Side-chain substitutions in a nanobody against a biotin/lipoyl-binding carrier protein

The starting design was a 118-residue nanobody that sat against a biotin/lipoyl-binding carrier protein from Actinomycetes, mainly through its CDR3 loop and neighbouring framework.

Target: MAEEVRAEIPANVLRIEVEVGQEVKAGQTLVLLESMKMEIPAVPEEPGRVARIAVAAGDVIQEGDLIAVLE

Starting nanobody: QVQLQESGGGLVQAGGSLRLSCAASGTILSDMPNGWYRQAPGKERELVAGINLRGKTYYADSVKSRFTISRDNAKNTVYLQMNSLKPEDTAVYYCAAIRIRGPIRMYWGQGTQVTVSS

A model of the two together, with the target as the first chain:
Amino acid sequence: MAEEVRAEIPANVLRIEVEVGQEVKAGQTLVLLESMKMEIPAVPEEPGRVARIAVAAGDVIQEGDLIAVLE
Amino acid sequence: QVQLQESGGGLVQAGGSLRLSCAASGTILSDMPNGWYRQAPGKERELVAGINLRGKTYYADSVKSRFTISRDNAKNTVYLQMNSLKPEDTAVYYCAAIRIRGPIRMYWGQGTQVTVSS
């Protein structure tokens, strides 16, 4: 079952912490974001394998944007 | 439903101290970054202090050494101890929590007024 990780706030992408194909645990940082001066780890709710990383370091993302998909 | 409720604001003379509290319901503050922001009339809302999931803290340069953020996980409450207050600290102070699981979103409290008289 797939999990989509999305932003509902604008943010800057500081760095990608994982690779496509990597197994991750719930709460493991996938992507480090920054919004309103706060660093924000974007994390999955469930363990899974990274199927897609939809953002890159340096990106500015908007409300609704996809960050990652896990399977 | 997530709610953040600030308290502890008020009027204080320069050099004085206040402690702000932010009690959360509908979420667990220790599972996400928390912050105190402030907004003075005519200015943009700015981060004053933050605390991450591991307890690491951040402070704006303008408040370093005078303000301390802390979290009481048993009470699901985040605090801002404000010492050596200056008139420039006058603002509405907002508690924030950032949901990091599922959709990334910001939860805000309603704000509490802090007024520092000269």
């Amino acid at each position: 079952m797939a999990e989509e990780v999305r932003a509902e706030i604008p943010a800057n992408v500081l760095r990608i912490e994982v690779e496509v194909g990597q197994e991750v645990k719930a709460g493991q940082t996938l992507v480090l974001l920054e919004s309103m001066k706060m660093e924000i780890p974007a994390v999955p709710e469930e363990p899974g394998r990274v199927a897609r990383i939809a953002v890159a370091a340096g990106d500015v993302i908007q409300e609704g944007d996809l960050i990652a998909v896990l399977e | 439903q997530v709610q953040l409720q600030e308290s502890g604001g008020g009027l204080v003379q320069a050099g004085g101290s206040l402690r702000l509290s932010c009690a959360a319901s509908g979420t667990i503050l220790s599972d996400m970054p928390n912050g105190w922001y402030r907004q003075a009339p005519g200015k943009e809302r700015e981060l004053v202090a933050g605390i991450n999931l591991r307890g690491k803290t951040y402070y704006a340069d303008s408040v370093k050494s005078r303000f301390t953020i802390s979290r009481d996980n048993a009470k699901n409450t985040v605090y801002l101890q404000m010492n050596s207050l200056k008139p420039e600290d006058t603002a509405v102070y907002y508690c924030a929590a950032i949901r990091i699981r599922g959709p990334i979103r910001m939860y805000w409290g309603q704000g509490t007024q802090v007024t520092v008289s000269s």

All structures and binding effects here were computed, so they are plausible estimates rather than measurements. Numbering is sequential along each chain, not an antibody scheme.

In CDR3, Ile100 and Ile104 hydrogen-bonded backbone to backbone with the target, while Arg99 and Arg105 formed salt bridges. Framework residues Tyr37, Arg45, Leu47 and Trp108 gathered around the target's Met36 to Met38 stretch. Each round modified the template, meaning the best design so far, and substitutions were kept only if they beat it.

Round 1 changed arginine 99 to leucine and arginine 105 to tyrosine. The arginines had paired with the target's Glu45 and Glu8, respectively. The variant was predicted to bind far less tightly than the template. It had no reliable pose, possibly because neither replacement could offer a positive charge.

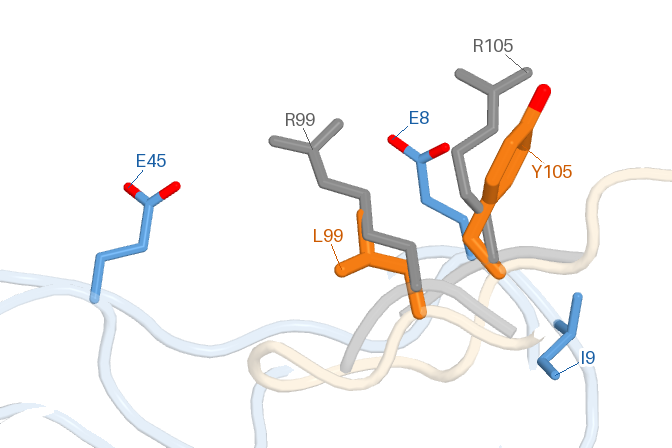
Leu99 and Tyr105 overlaid on the template pose near target Glu8 and Glu45, with old side chains gray, new ones orange and target residues blue. The close-ups each come from a single predicted structure, whose polar contacts are dashed; the description keeps to bonds found in a majority of the models.

Round 2 changed leucine 53 to methionine, arginine 99 to methionine and isoleucine 104 to valine. Leu53 had no stable contact, Arg99 reached target Glu45, and Ile104 nestled against target Ala7, Ile9, Leu33 and Ala42. The predicted effect on binding was strongly negative. No dependable placement emerged, and the shorter valine may have underfilled that hydrophobic patch.

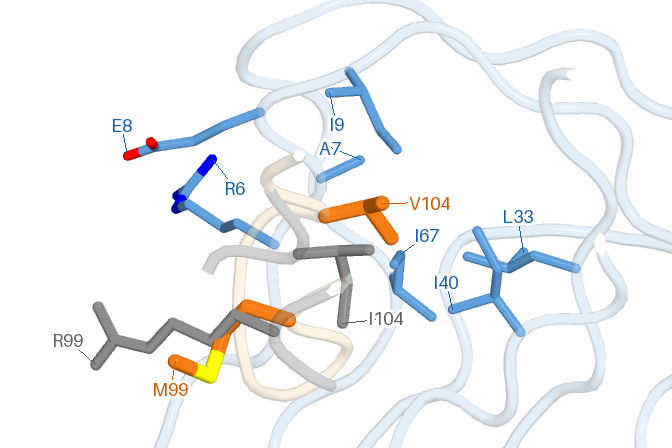
Val104 and Met99 overlaid on the template pose, with target Ala7, Ile9 and Leu33.

Round 3 changed glycine 50 to phenylalanine, glycine 102 to aspartate and isoleucine 104 to phenylalanine. Gly50 had grazed target Met38, Gly102 had brushed target Val5, Arg6, Val43 and Glu45, and Ile104 occupied the hydrophobic patch. This combination was expected to worsen binding greatly. The pose was uncertain, perhaps because all three replacements demanded more room.

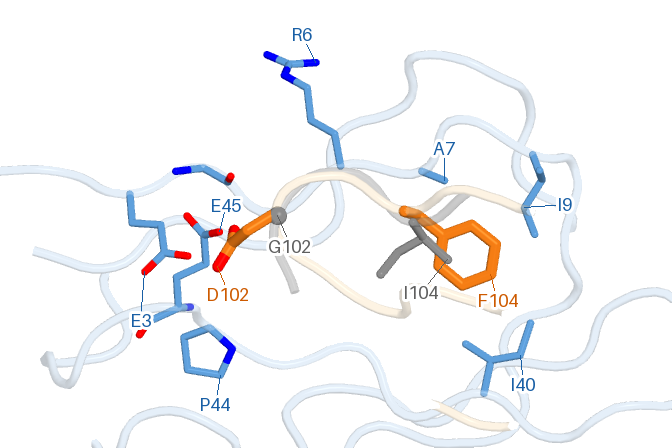
Phe104 and Asp102 overlaid on the template pose, with target Arg6, Ile9 and Glu45.

Round 4 changed asparagine 34 to leucine, glycine 50 to isoleucine and isoleucine 104 to phenylalanine. The first two had skimmed target Met38, and the third lay in the patch. Together they sharply weakened modelled binding. Again no pose was convincing, and the recurring aromatic ring at 104 was one suspect.

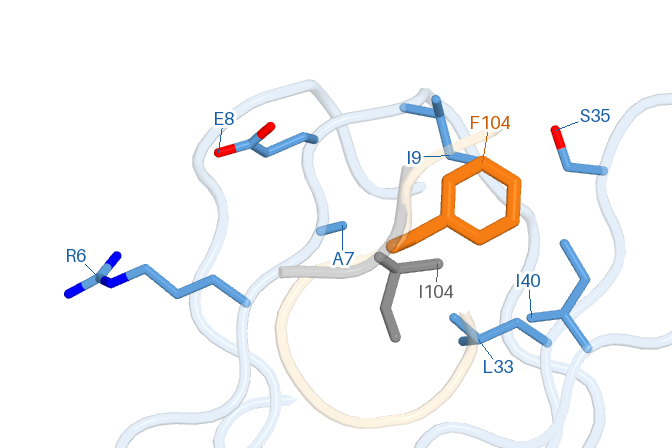
Phe104 overlaid on the template pose among target Ala7, Ile9 and Leu33.

Round 5 changed proline 33 to arginine, glycine 50 to leucine and isoleucine 100 to glycine. Pro33 and Gly50 had only marginal contacts around target Met38, whereas Ile100 rested on target Pro41 and Val43. The complex was predicted to be much weaker than the template's. Its geometry was unresolved, though glycine would have removed the packing at 100 and probably loosened the backbone there.

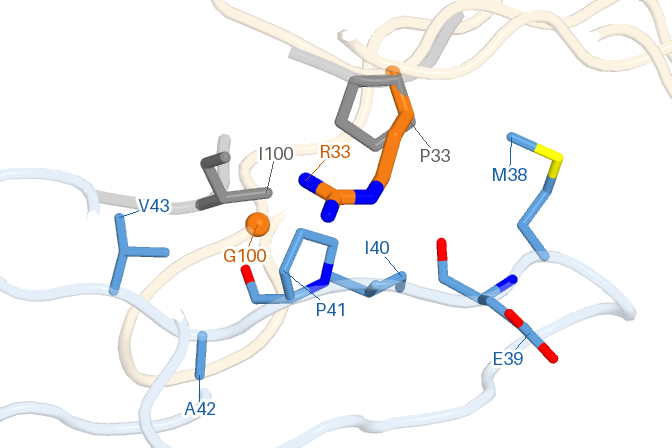
Arg33 and Gly100 overlaid on the template pose, with target Met38, Pro41 and Val43.

Round 6 changed proline 33 to valine, isoleucine 100 to valine and arginine 101 to tyrosine. Pro33 had grazed target Met38, Glu39 and Pro41, Ile100 lay on target Pro41 and Val43, and Arg101 also touched Val43. The predicted effect on binding was positive, and this became the template. Val33 now packed against target Met38, Val100 preserved the isoleucine's packing and backbone bond, and Tyr101 covered target Val43 and Glu45. The extra packing plausibly helped, although no substitution could be credited individually.

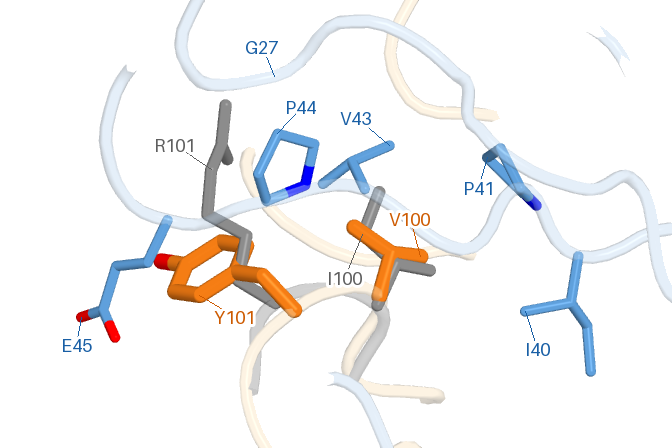
Val100 and Tyr101 beside target Pro41, Val43 and Glu45.

Round 7 changed glycine 50 to serine and proline 103 to aspartate. Gly50 had skimmed target Met38, and Pro103 leaned on target Glu8. The pair was expected to worsen binding considerably. Ser50 packed on target Met38 and new contacts appeared elsewhere, but Asp103 put a negative charge beside target Glu8. That repulsion probably outweighed the gains.

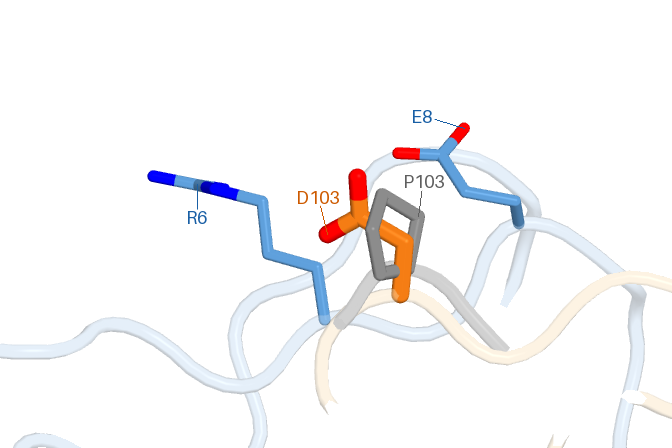
Asp103 near target Arg6 and Glu8.

Round 8 changed isoleucine 98 to phenylalanine and isoleucine 104 to glutamine. Ile98 had contacted target Met38 and Ile40, and Ile104 now touched target Ala7, Ile9 and Ala42. These substitutions greatly weakened predicted binding. No trustworthy pose resulted, perhaps because the ring crowded one hydrophobic site while the polar amide suited the other poorly.

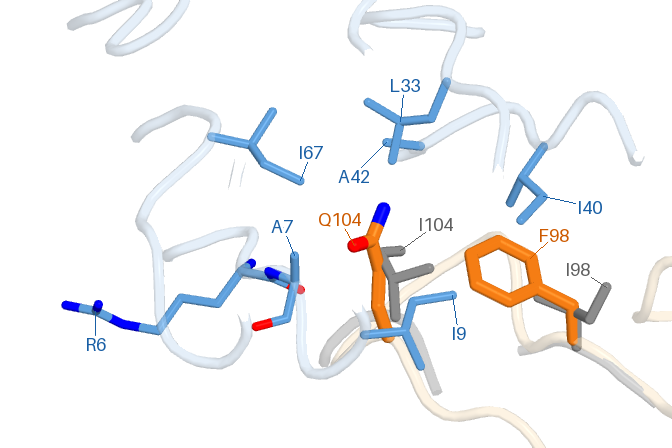
Gln104 and Phe98 overlaid on the template pose, with target Ile9, Ile40 and Ala42.

Round 9 changed glycine 50 to proline, valine 100 to isoleucine and methionine 106 to aspartate. Gly50 bordered target Met38, Val100 sat on target Pro41 and Val43, and Met106 lay against target Met36. The variant was modelled as binding far less tightly than the template. It lacked a settled pose. Isoleucine had fitted at 100 originally, so a strand-disrupting proline or a charge against methionine seemed the likelier cause.

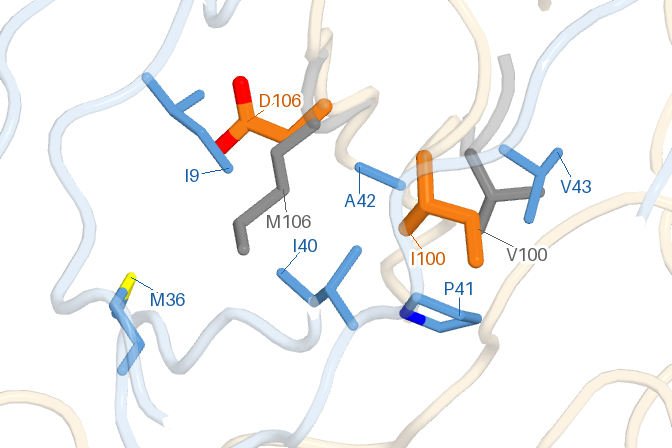
Ile100 and Asp106 overlaid on the template pose, with target Met36, Pro41 and Val43.

Round 10 changed valine 100 to isoleucine and isoleucine 104 to threonine. The old residues had covered target Pro41 and Val43 and the hydrophobic patch, respectively. The computed effect on binding was strongly negative. The nanobody could not be placed reliably, possibly because threonine, though branched like isoleucine, was too small and polar for the patch.

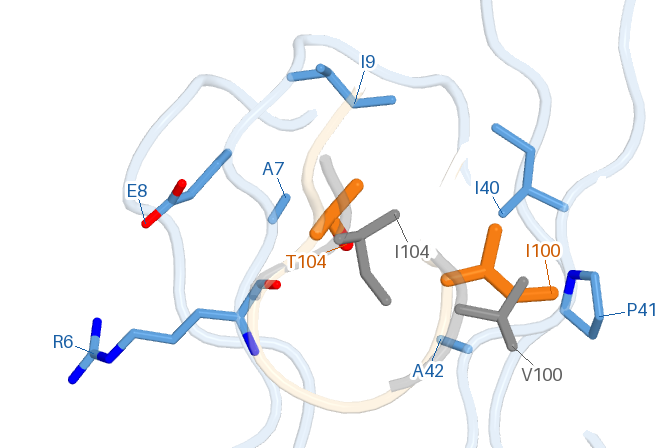
Thr104 and Ile100 overlaid on the template pose, with target Ile9, Pro41 and Ala42.

Round 11 changed valine 33 to asparagine, asparagine 34 to glycine and tyrosine 101 to aspartate. Val33 had packed on target Met38, Asn34 had grazed it, and Tyr101 lay across target Val43 and Glu45. This set was expected to worsen binding markedly. With no firm pose, lost packing and repulsion from target Glu45 remained only plausible explanations.

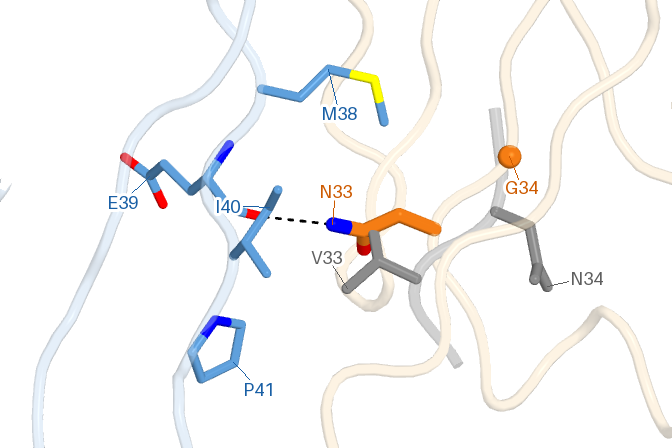
Asn33 and Gly34 with target Met38 through Pro41.

Round 12 changed glycine 50 to serine, glycine 102 to alanine and isoleucine 104 to leucine. Gly50 had brushed target Met38, Gly102 had brushed target Val5, Arg6 and Val43, and Ile104 filled the patch. They weakened predicted binding substantially. Ser50 and Tyr37 gained packing on target Met38, while Ala102 made only glancing contacts. Leu104 kept the backbone bonds to target Arg6 and Glu8 but lost Ala7 and Ile9, retaining Ala42. As leucine and isoleucine are isomers, this suggested that shape mattered as well as hydrophobicity.

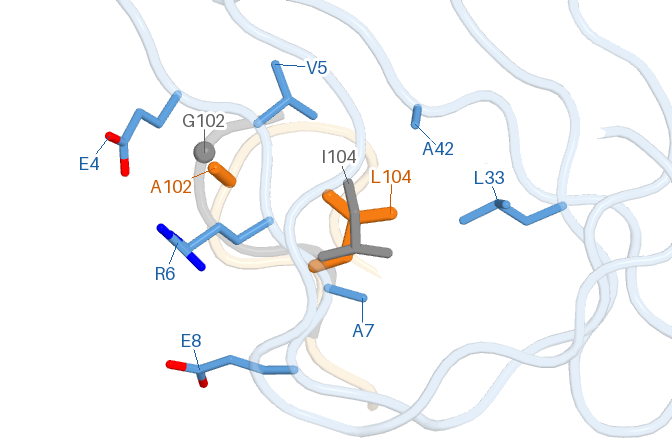
Leu104 and Ala102 near target Arg6, Ala7 and Ala42.

Round 13 changed asparagine 34 to tyrosine and valine 100 to leucine. Asn34 had skimmed target Met38, and Val100 rested on target Pro41 and Val43. The complex was predicted to be far weaker than the template's. No clear pose emerged. Tyrosine may have been too bulky, or leucine may have supported the extended backbone less well than a beta-branched residue.

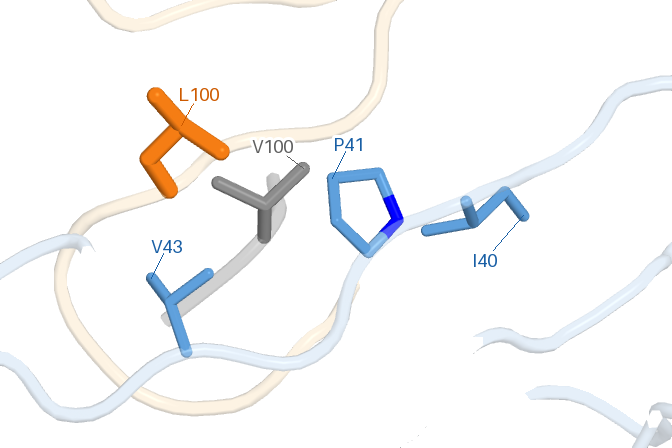
Leu100 overlaid on the template pose beside target Ile40, Pro41 and Val43.

Round 14 changed arginine 99 to glycine and proline 103 to arginine. Arg99 no longer had a persistent contact in this template, and Pro103 leaned on target Glu8. The predicted effect on binding was positive, making this the new template. Arg103 kept the packing and added a salt bridge to target Glu8, while Gly99 made no lasting contact. Gly102 gained backbone bonds to target Arg6 and Val43, and Tyr101 reached target Gly27, although Ile98 lost target Met38. Alongside round 7, this suggested that charge at 103 mattered, though glycine's flexibility may also have contributed.

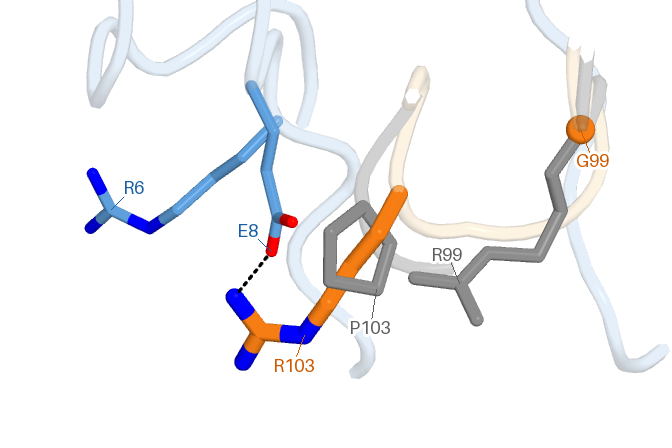
The Arg103 and Gly99 substitutions, with target Arg6 and Glu8.

Round 15 changed isoleucine 51 to leucine and isoleucine 104 to alanine. Ile51 had grazed target Met38, while Ile104 now contacted target Ala7, Ile9, Leu33 and Ala42. The pair was expected to worsen binding severely. Leu51 had no stable contact. Ala104 retained backbone bonds to target Arg6 and Glu8 but lost the one to Ile9 and all the packing, so the emptied patch was the likely cause.

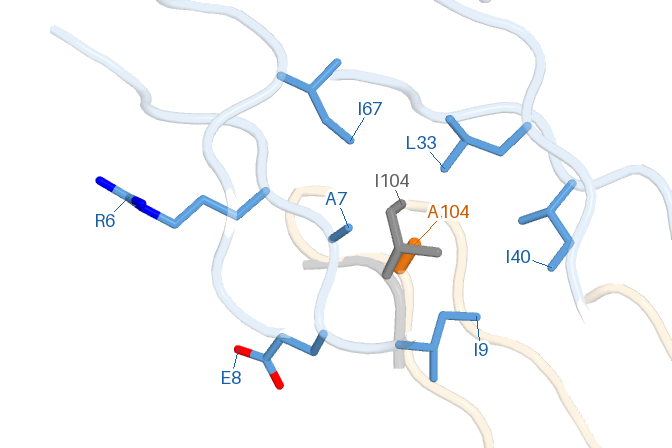
Ala104 facing target Ala7, Ile9 and Leu33.

Round 16 changed asparagine 34 to aspartate, tyrosine 58 to phenylalanine and valine 100 to glutamine. Asn34 and Tyr58 had brushed target Met38 and Glu39, respectively, and Val100 sat on target Pro41 and Val43. The substitutions greatly weakened modelled binding. Asp34 and Gln100 kept their predecessors' contacts, Phe58 lost its slight one, and Ile98 regained target Met38. These small shifts did not explain the drop.

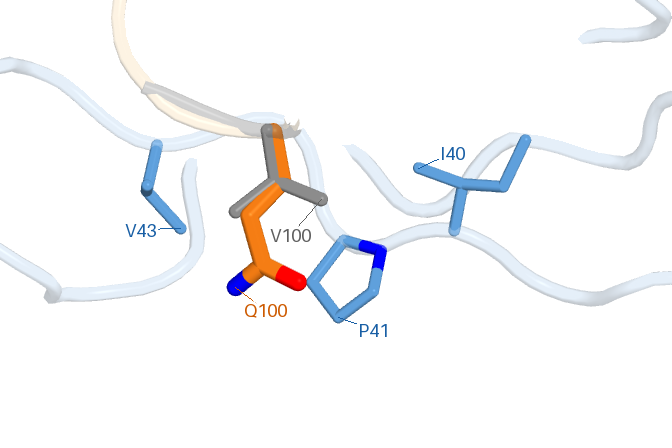
Gln100 beside target Ile40, Pro41 and Val43.

The best design overall came from round 14, carrying Val33, Gly99, Val100, Tyr101 and Arg103. It had a confidently modelled interface and was predicted to bind far better than the start.

Final nanobody: QVQLQESGGGLVQAGGSLRLSCAASGTILSDMVNGWYRQAPGKERELVAGINLRGKTYYADSVKSRFTISRDNAKNTVYLQMNSLKPEDTAVYYCAAIGVYGRIRMYWGQGTQVTVSS

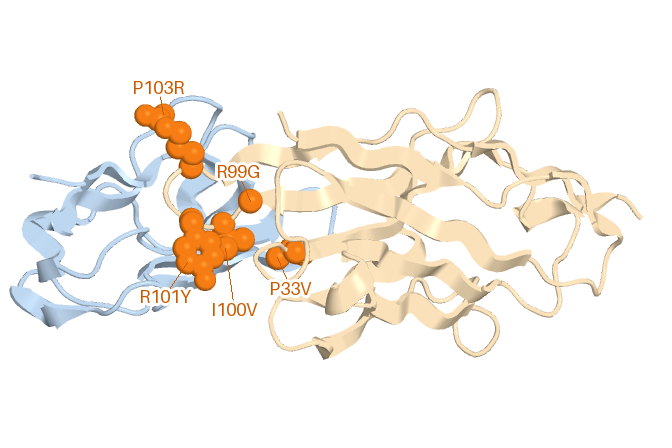
The whole final complex, with the target pale blue, the binder pale orange and side chains that differ from the start as orange spheres.

For this target, the predictions favored a CDR3 that hydrogen-bonded through its backbone at 100, 102 and 104, with fitted hydrophobic side chains alongside. Isoleucine at 104 suited the target's Ala7, Ile9, Leu33 and Ala42 patch, and every variant replacing it fared much worse, though always with other substitutions present. The preferred arrangement also had beta-branched valine at 100 and tyrosine at 101 around target Val43, glycine at 102, and arginines at 103 and 105 beside target Glu8. Nonpolar contacts from Val33, Tyr37, Leu47, Ile98, Met106 and Trp108 covered target Met36, Met38 and Ile40.

The predictions argued against acidic residues at 101 to 103 or 106, against reshaping the side chain at 104 and, more tentatively, against replacing Asn34 or Gly50.